The target is the major MR/P fimbria protein, with the sequence: MNALTTLKAALALALGVTAQGVLAKDGTVNFSGSIIDAPCSIMGGDANQTVDLGQISNSVLAAGGVGTRSPLVDFTIKLTGCGVVAKTARVTFAATADPANATLLAVTGGATGVGIQISTGGGRQVVNPGAASQNFQLRQGDNELQFQAAYVSTSTQVRPGAANAMAQFTVSYQ

The starting design is a 63-residue minibinder: GGPLLFIGPPLPVPLEFKPGMSKEEMIAALREAIRRLRELPDKEEAAFYIRQVERMIRALEAQ

In silico complex, binder last:
């Protein structure tokens, strides 16, 4: 009445396949990184940066009115192994835009009346959040894409506090 | 240190700093990102991203 005979046959077939070897461990080496489909690589564990913008007086930012900029701090995005096919690169920074000035990154941590400007060309070419930068000319091999960051006042009333931001970048090649 | 701008490639998990977040709220968001990264099937990929997020937490804690 019950299919006991069919169950026994199915079990015998399953047992005939179970004699596979167990891999022995001699040791482990941990590697980290990623492989991307791009003409250049971004330098390994140094793709992430913390840019220290310094402590800037709220009275200094307020004294020039809205749009007063703190001293520029340089940072770079380093590309390695660039081939001959890619001639230029552009960088887009994804970040929350400042609600009062969409050309600036919004800050967090307590400060108000200030945002962060990302620029190239010694501060002359602003890179808005979500917009591609100017074209950088690439040479074969290693390239350093130079940027600047600074605080910019968005109000005559600058409230002191921590003024942190995060930007995620992508590189596009032409 | 002083106020910080974090620059990096996109993470494979959600992470956003919203206007008005305190330092403690930013650290909590970063710890949640670590928890999600630990769930990735590729443990070597996860470890790569976790090291980056841990660096951010240490920088905020030193502030």
């Amino acid at each position: 009445m019950n299919a006991l005979t069919t169950l026994k046959a199915a079990l015998a077939l399953a047992l005939g396949v179970t004699a596979q070897g167990v891999l022995a461990k001699d040791g482990t080496v941990n590697f980290s990184g990623s492989i991307i489909d791009a003409p250049c690589s971004i330098m390994g564990g140094d793709a992430n940066q913390t840019v220290d913008l310094g402590q800037i007086s709220n009275s200094v930012l307020a004294a020039g009115g809205v749009g007063t900029r703190s001293p520029l701090v340089d940072f770079t995005i380093k590309l390695t192994g660039c081939g001959v096919v890619a001639k230029t690169a552009r960088v887009t920074f994804a970040a929350t835009a400042d609600p009062a000035n969409a050309t600036l990154l919004a800050v967090t941590g307590g400060a108000t009346g200030v945002g962060i400007q990302i620029s190239t060309g010694g501060g002359r070419q602003v890179v808005n959040p979500g917009a591609a930068s100017q074209n950088f000319q690439l040479r074969q091999g290693d390239n350093e894409l130079q940027f600047q960051a600074a605080y910019v006042s968005t109000s005559t009333q600058v409230r002191p506090g921590a003024a942190n931001a995060m930007a995620q970048f992508t590189v596009s090649y032409q | 240190g002083g106020p910080l701008l974090f620059i990096g490639p996109p993470l494979p998990v959600p992470l956003e700093f919203k206007p008005g977040m305190s330092k403690e709220e930013m650290i909590a968001a970063l710890r949640e990102a670590i928890r999600r990264l630990r769930e990735l099937p590729d443990k070597e990929e996860a470890a790569f991203y976790i090291r980056q997020v841990e660096r951010m937490i240490r920088a905020l804690e030193a502030q």

The site lies between two target strands, Gln49 to Asp52 and Ala165 to Thr170. Binder residues 4 to 8 form a strand that makes backbone hydrogen bonds to both, while a following loop reaches toward target Thr96 and Thr108, and two helices add further contacts. All structures and binding effects here are computed estimates, untested by experiment. Each candidate is compared with the baseline, the best design up to that point.

The first candidate combines L4S, P9E and Q52E. Binder Leu4 rests against target Thr50 and Asp52, Pro9 against target Ala47 and Phe169, and Gln52 hydrogen bonds to target Asn48. Predicted binding comes out weaker than for the starting design, with no reliable placement of the binder. Lost nonpolar surface or added negative charge could be responsible, but the swaps cannot be separated.

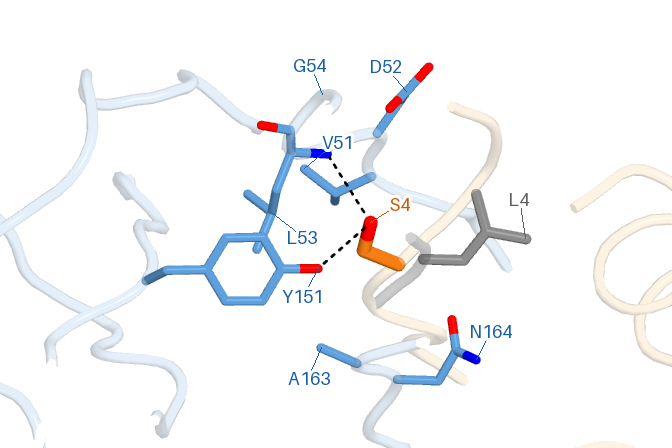
L4S is shown near target Asp52 and Asn164, with the old side chain gray, the new one orange and target residues blue. Dashes in these pictures mark polar contacts in a single prediction; the text counts only contacts that most of the models share.

The next candidate pairs P3A with F48Y. Binder Pro3 lies against target Gln55, Tyr151 and Ala163, while Phe48, in the second helix, only grazes target Ser32 and Gly44. The pair is predicted to be favorable and becomes the baseline. Ala3 keeps the backbone bond to target Leu53 and sits against Leu53, Gly54 and Tyr151, and binder Gly2 gains a backbone bond to target Ala163. Binder Tyr48 hydrogen bonds to the backbone of target Gly44. A more flexible strand entrance and the new hydroxyl may both contribute.

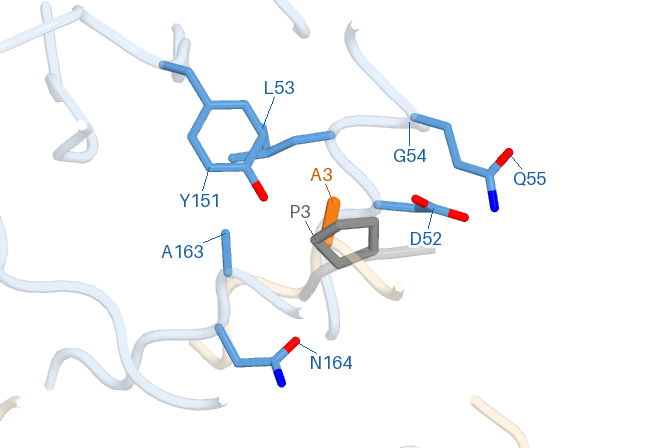
P3A is shown with target Leu53, Gly54, Tyr151 and Ala163.

A3R, L4Y and L11Q follow together. Binder Ala3 and Leu4 hold the start of the strand against target Leu53 and Thr50, respectively, and Leu11 brushes target Gln168. The computed change is a large decrease in binding, and no dependable complex emerges. Crowding by two larger side chains is plausible, though no single swap can be blamed.

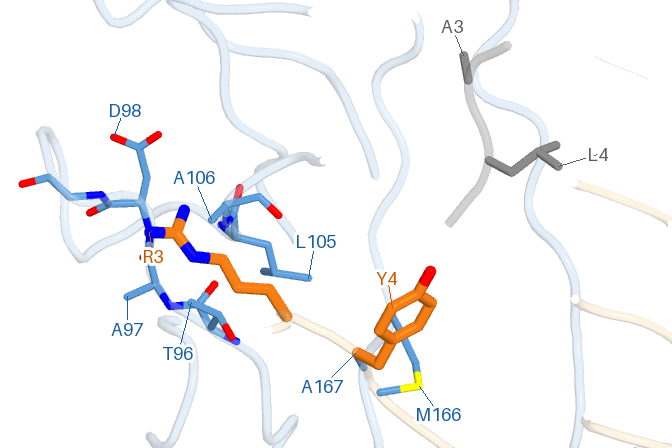
L4Y and A3R are laid onto the earlier design's pose, with target Thr96, Leu105 and Met166 drawn.

F6Y adds a hydroxyl to binder Phe6, which contacts target Thr50 and Met166 and bonds through its backbone to Ala165 and Ala167. Modelled binding seems far lower than for the baseline, and the binder's position becomes uncertain. The hydroxyl may land where it loses water without finding a hydrogen-bond partner.

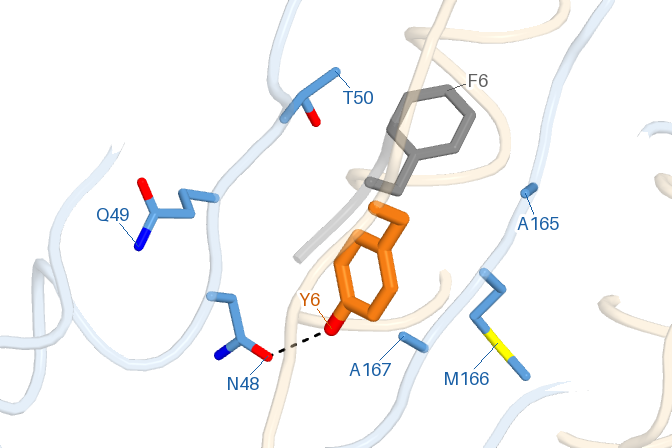
F6Y is shown with target Thr50, Ala165 and Met166.

F17Q changes a binder loop residue that leans on target Met166 and makes a backbone hydrogen bond to Thr96. With this swap, binding is expected to go down. Gln17 keeps both contacts and adds a bond to the Met166 backbone, and binder Pro19 and Gly20 gain contacts too. However, binder Pro9 loses target Phe169, and binder Met26 loses target Thr108. The new polar bond apparently fails to repay these losses and the removal of an aromatic ring.

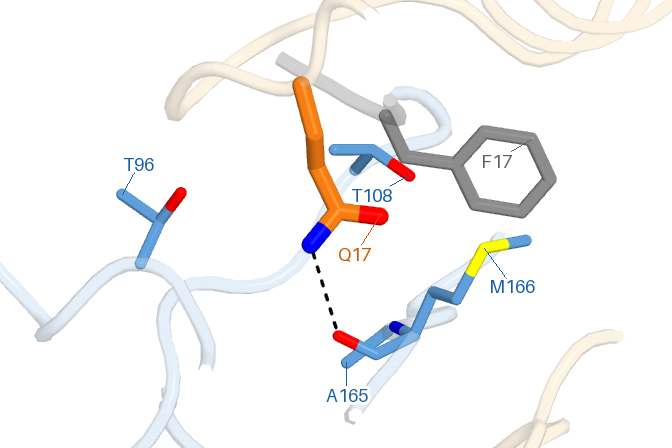
F17Q is shown with target Thr96, Thr108 and Met166.

The next swaps are L5I and E44K. Binder Leu5 touches target Ala165 and pairs its backbone with Val51, whereas Glu44 has no lasting target contact. Together they reduce predicted affinity. Ile5 touches more of the target, adding side-chain contact with Val51, Leu53 and Ile116, and Lys44 stays out of the interface. The contacts do not explain the decline, which could come from either swap.

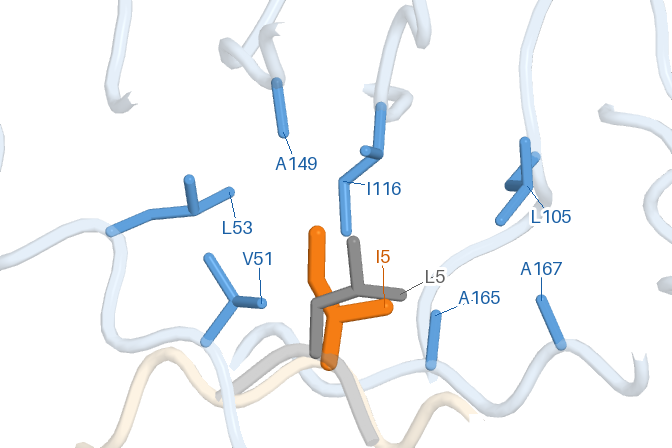
L5I is shown with target Val51, Leu53, Ile116 and Ala165.

P9E now appears alone, at the end of the binder strand where proline meets target Ala47 and Phe169. Predicted binding comes out much weaker than for the baseline, without a trustworthy pose. Glutamate probably suits this nonpolar patch poorly, and it also gives up proline's restraint on the backbone.

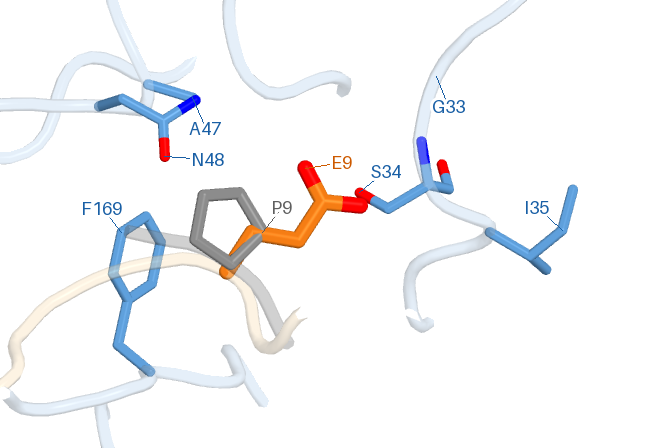
P9E is laid onto the earlier design's pose near target Ala47, Asn48 and Phe169.

G2N and M26K come next. Binder Gly2 bonds through its backbone to target Ala163, and Met26, in the first helix, rests on target Thr108 and Asn164. The combination is computed to be strongly unfavorable, leaving the binding arrangement unresolved. Position 2 may need glycine's flexibility, or a long, charged side chain may fit poorly at 26.

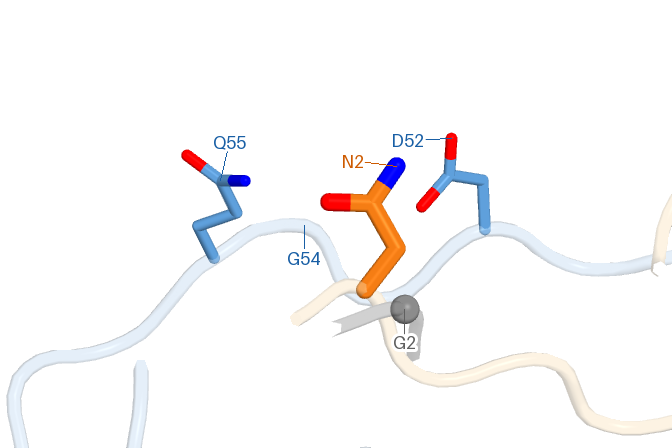
G2N is shown with target Asp52, Gly54 and Gln55.

L5S shortens the binder leucine that lies against target Ala165. The predicted change is a steep decrease in binding, and the binder finds no convincing position. The nearby target residues are largely hydrophobic, so a small polar serine likely leaves nonpolar space unfilled.

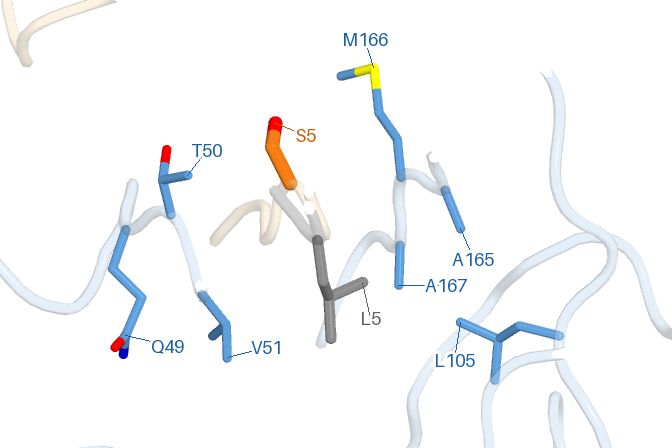
L5S is shown with target Val51, Leu105, Ala165 and Ala167.

L11I moves a branch point in a binder loop residue that has only glancing contact with target Gln168. Modelled binding seems higher than for the baseline, and the swap is carried forward. Ile11 itself remains at the fringe, but binder Tyr48 gains a hydrogen bond to target Asn48. The benefit may be indirect, with the loop influencing how the helix sits.

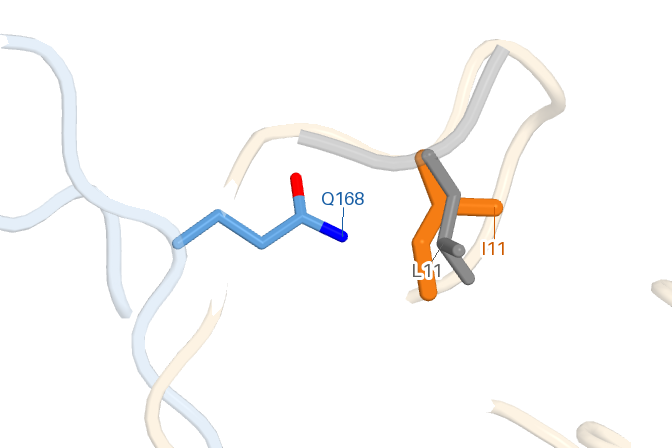
L11I is shown beside target Gln168.

Another candidate joins G2N, F6Y and G8R. Binder Gly2 bonds to target Ala163, Phe6 lies on target Thr50 and Met166, and Gly8 pairs with the backbone of target Ala167 and Phe169. Binding is expected to fall sharply, and the modelled complex is unreliable. F6Y was already costly alone, so this says little about the other swaps.

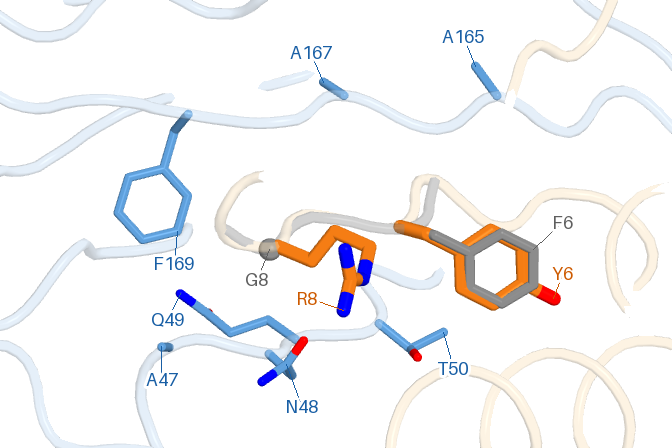
F6Y and G8R are shown with target Asn48, Thr50, Ala167 and Phe169.

F6Y then returns alone, on the baseline containing Ile11, again replacing the ring that contacts target Thr50 and Met166. The swap greatly reduces predicted affinity, once more with no settled pose. The repetition supports the inference that a hydroxyl is poorly accommodated here.

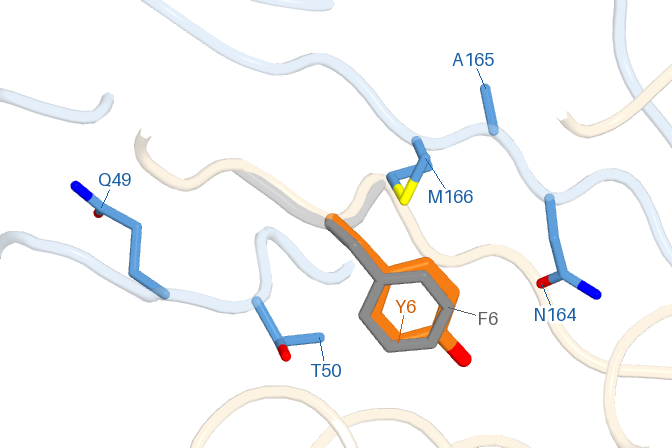
F6Y is shown with target Thr50, Asn164 and Met166.

M26S shrinks the binder helix residue that rests on target Thr108 and Asn164. Predicted binding comes out much stronger, making this the baseline. Ser26 hydrogen bonds to target Thr108, binder Phe17 now reaches Thr108 as well, and binder Pro19 meets target Ala106. Removing methionine's bulk may let the binder loop settle closer to the target.

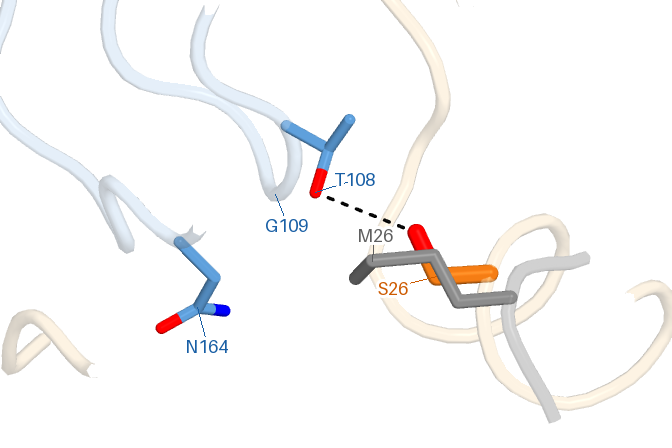
M26S is shown with target Thr108, Gly109 and Asn164.

L5F, P9D and F17R are applied together. Binder Leu5 now contacts target Ile118 and Ala165, Pro9 touches target Ala47 and Phe169, and Phe17 covers target Thr108, Ala165 and Met166. The set is predicted to be highly unfavorable, and no credible bound structure results. Two charges replace nonpolar contacts, echoing P9E, and phenylalanine may crowd position 5, but their separate costs are unknown.

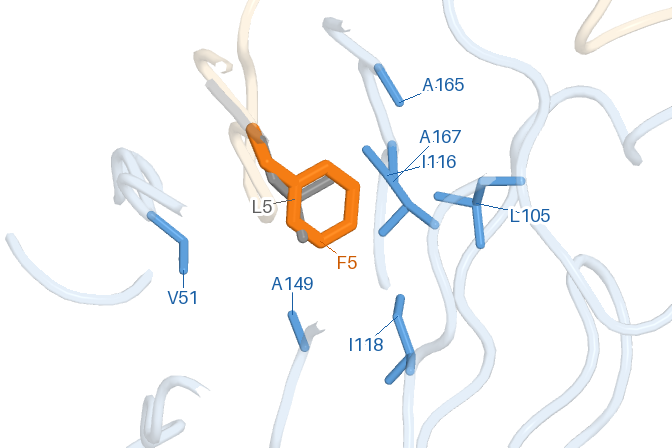
L5F is shown with target Val51, Ile116, Ile118 and Ala165.

F6W, I7V and G8I rework the middle of the binder strand. Phe6 contacts target Thr50 and Met166, Ile7 sits among target Phe75, Phe93 and Phe169, and Gly8 contributes only backbone bonds. The computed change is an increase in binding, and all three swaps enter the baseline. Trp6 extends to target Asn164, Val7 retains the aromatic contacts, and Ile8 adds contact with target Asn48, Met166 and Gln168, with strand pairing intact. Binder Gly20 also bonds to target Val107.

Broader packing and isoleucine's preference for strands may explain the gain, though no swap is isolated. The acceptance of tryptophan suggests that size alone was not tyrosine's problem. Some contacts disappear, including the bond from binder Ser26 to target Thr108, so that bond seems dispensable.

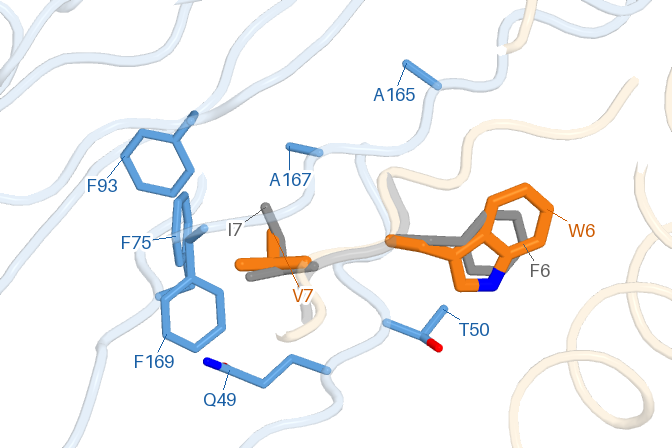
I7V and F6W are shown with target Thr50, Phe75, Phe93 and Phe169.

I8P and P19D follow. Binder Ile8 pairs with the backbone of target Ala167 and Phe169, while Pro19 lies against target Thr96, Pro99 and Ala106. Modelled binding seems far lower than for the baseline, with the binder's placement in doubt. Proline lacks the amide hydrogen used in strand pairing, and aspartate brings charge to a mostly nonpolar patch, so either could be responsible.

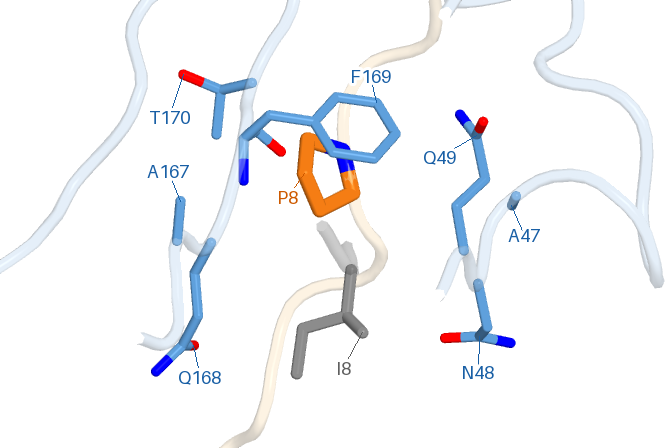
I8P is laid onto the earlier design's pose near target Ala167, Gln168 and Phe169.

E16D shortens a binder loop side chain that just reaches target Thr96. Binding is expected to go down. Asp16 makes no persistent target contact, but losing so light a touch does not clearly explain the result.

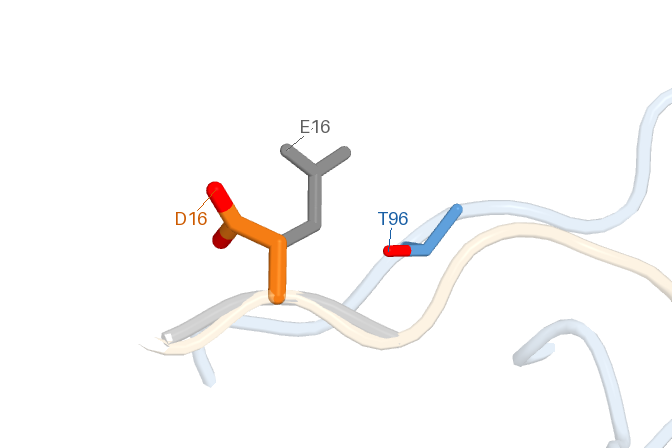
E16D is shown near target Thr96.

The best design overall carries P3A, F6W, I7V, G8I, L11I, M26S and F48Y. It has a confidently modelled interface and is predicted to bind far better than the starting design. Its sequence is: GGALLWVIPPIPVPLEFKPGMSKEESIAALREAIRRLRELPDKEEAAYYIRQVERMIRALEAQ

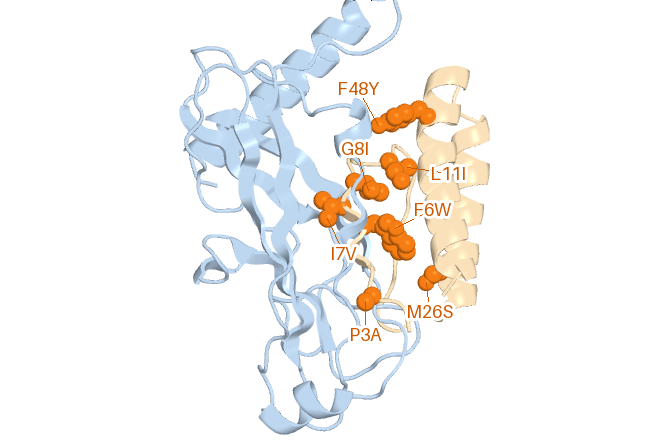
The whole final complex shows the target in pale blue, the binder in pale orange and the side chains that differ from the start as orange spheres.

For this target, the predictions favor a binder strand at positions 4 to 8 that pairs with both flanking target strands and carries hydrophobic side chains. Leucine suits positions 4 and 5, the latter facing target Ile118 and Ala165. Position 6 takes tryptophan or phenylalanine over target Met166, position 7 takes valine or isoleucine among the target phenylalanines, and position 8 accommodates isoleucine. Small residues at 2 and 3 and proline at 9 frame the strand. Beyond it, the favored design has isoleucine at 11, glutamate at 16, phenylalanine at 17, proline at 19, a small serine at 26 near target Thr108, and tyrosine at 48 bonding to target Asn48.

The clearest swaps to avoid, by prediction, are serine at 5, tyrosine at 6 and glutamate at 9, with smaller penalties for glutamine at 17 and aspartate at 16. Proline within the strand and other charges on its nonpolar contacts are also suspect, though they appear only in combination with other swaps.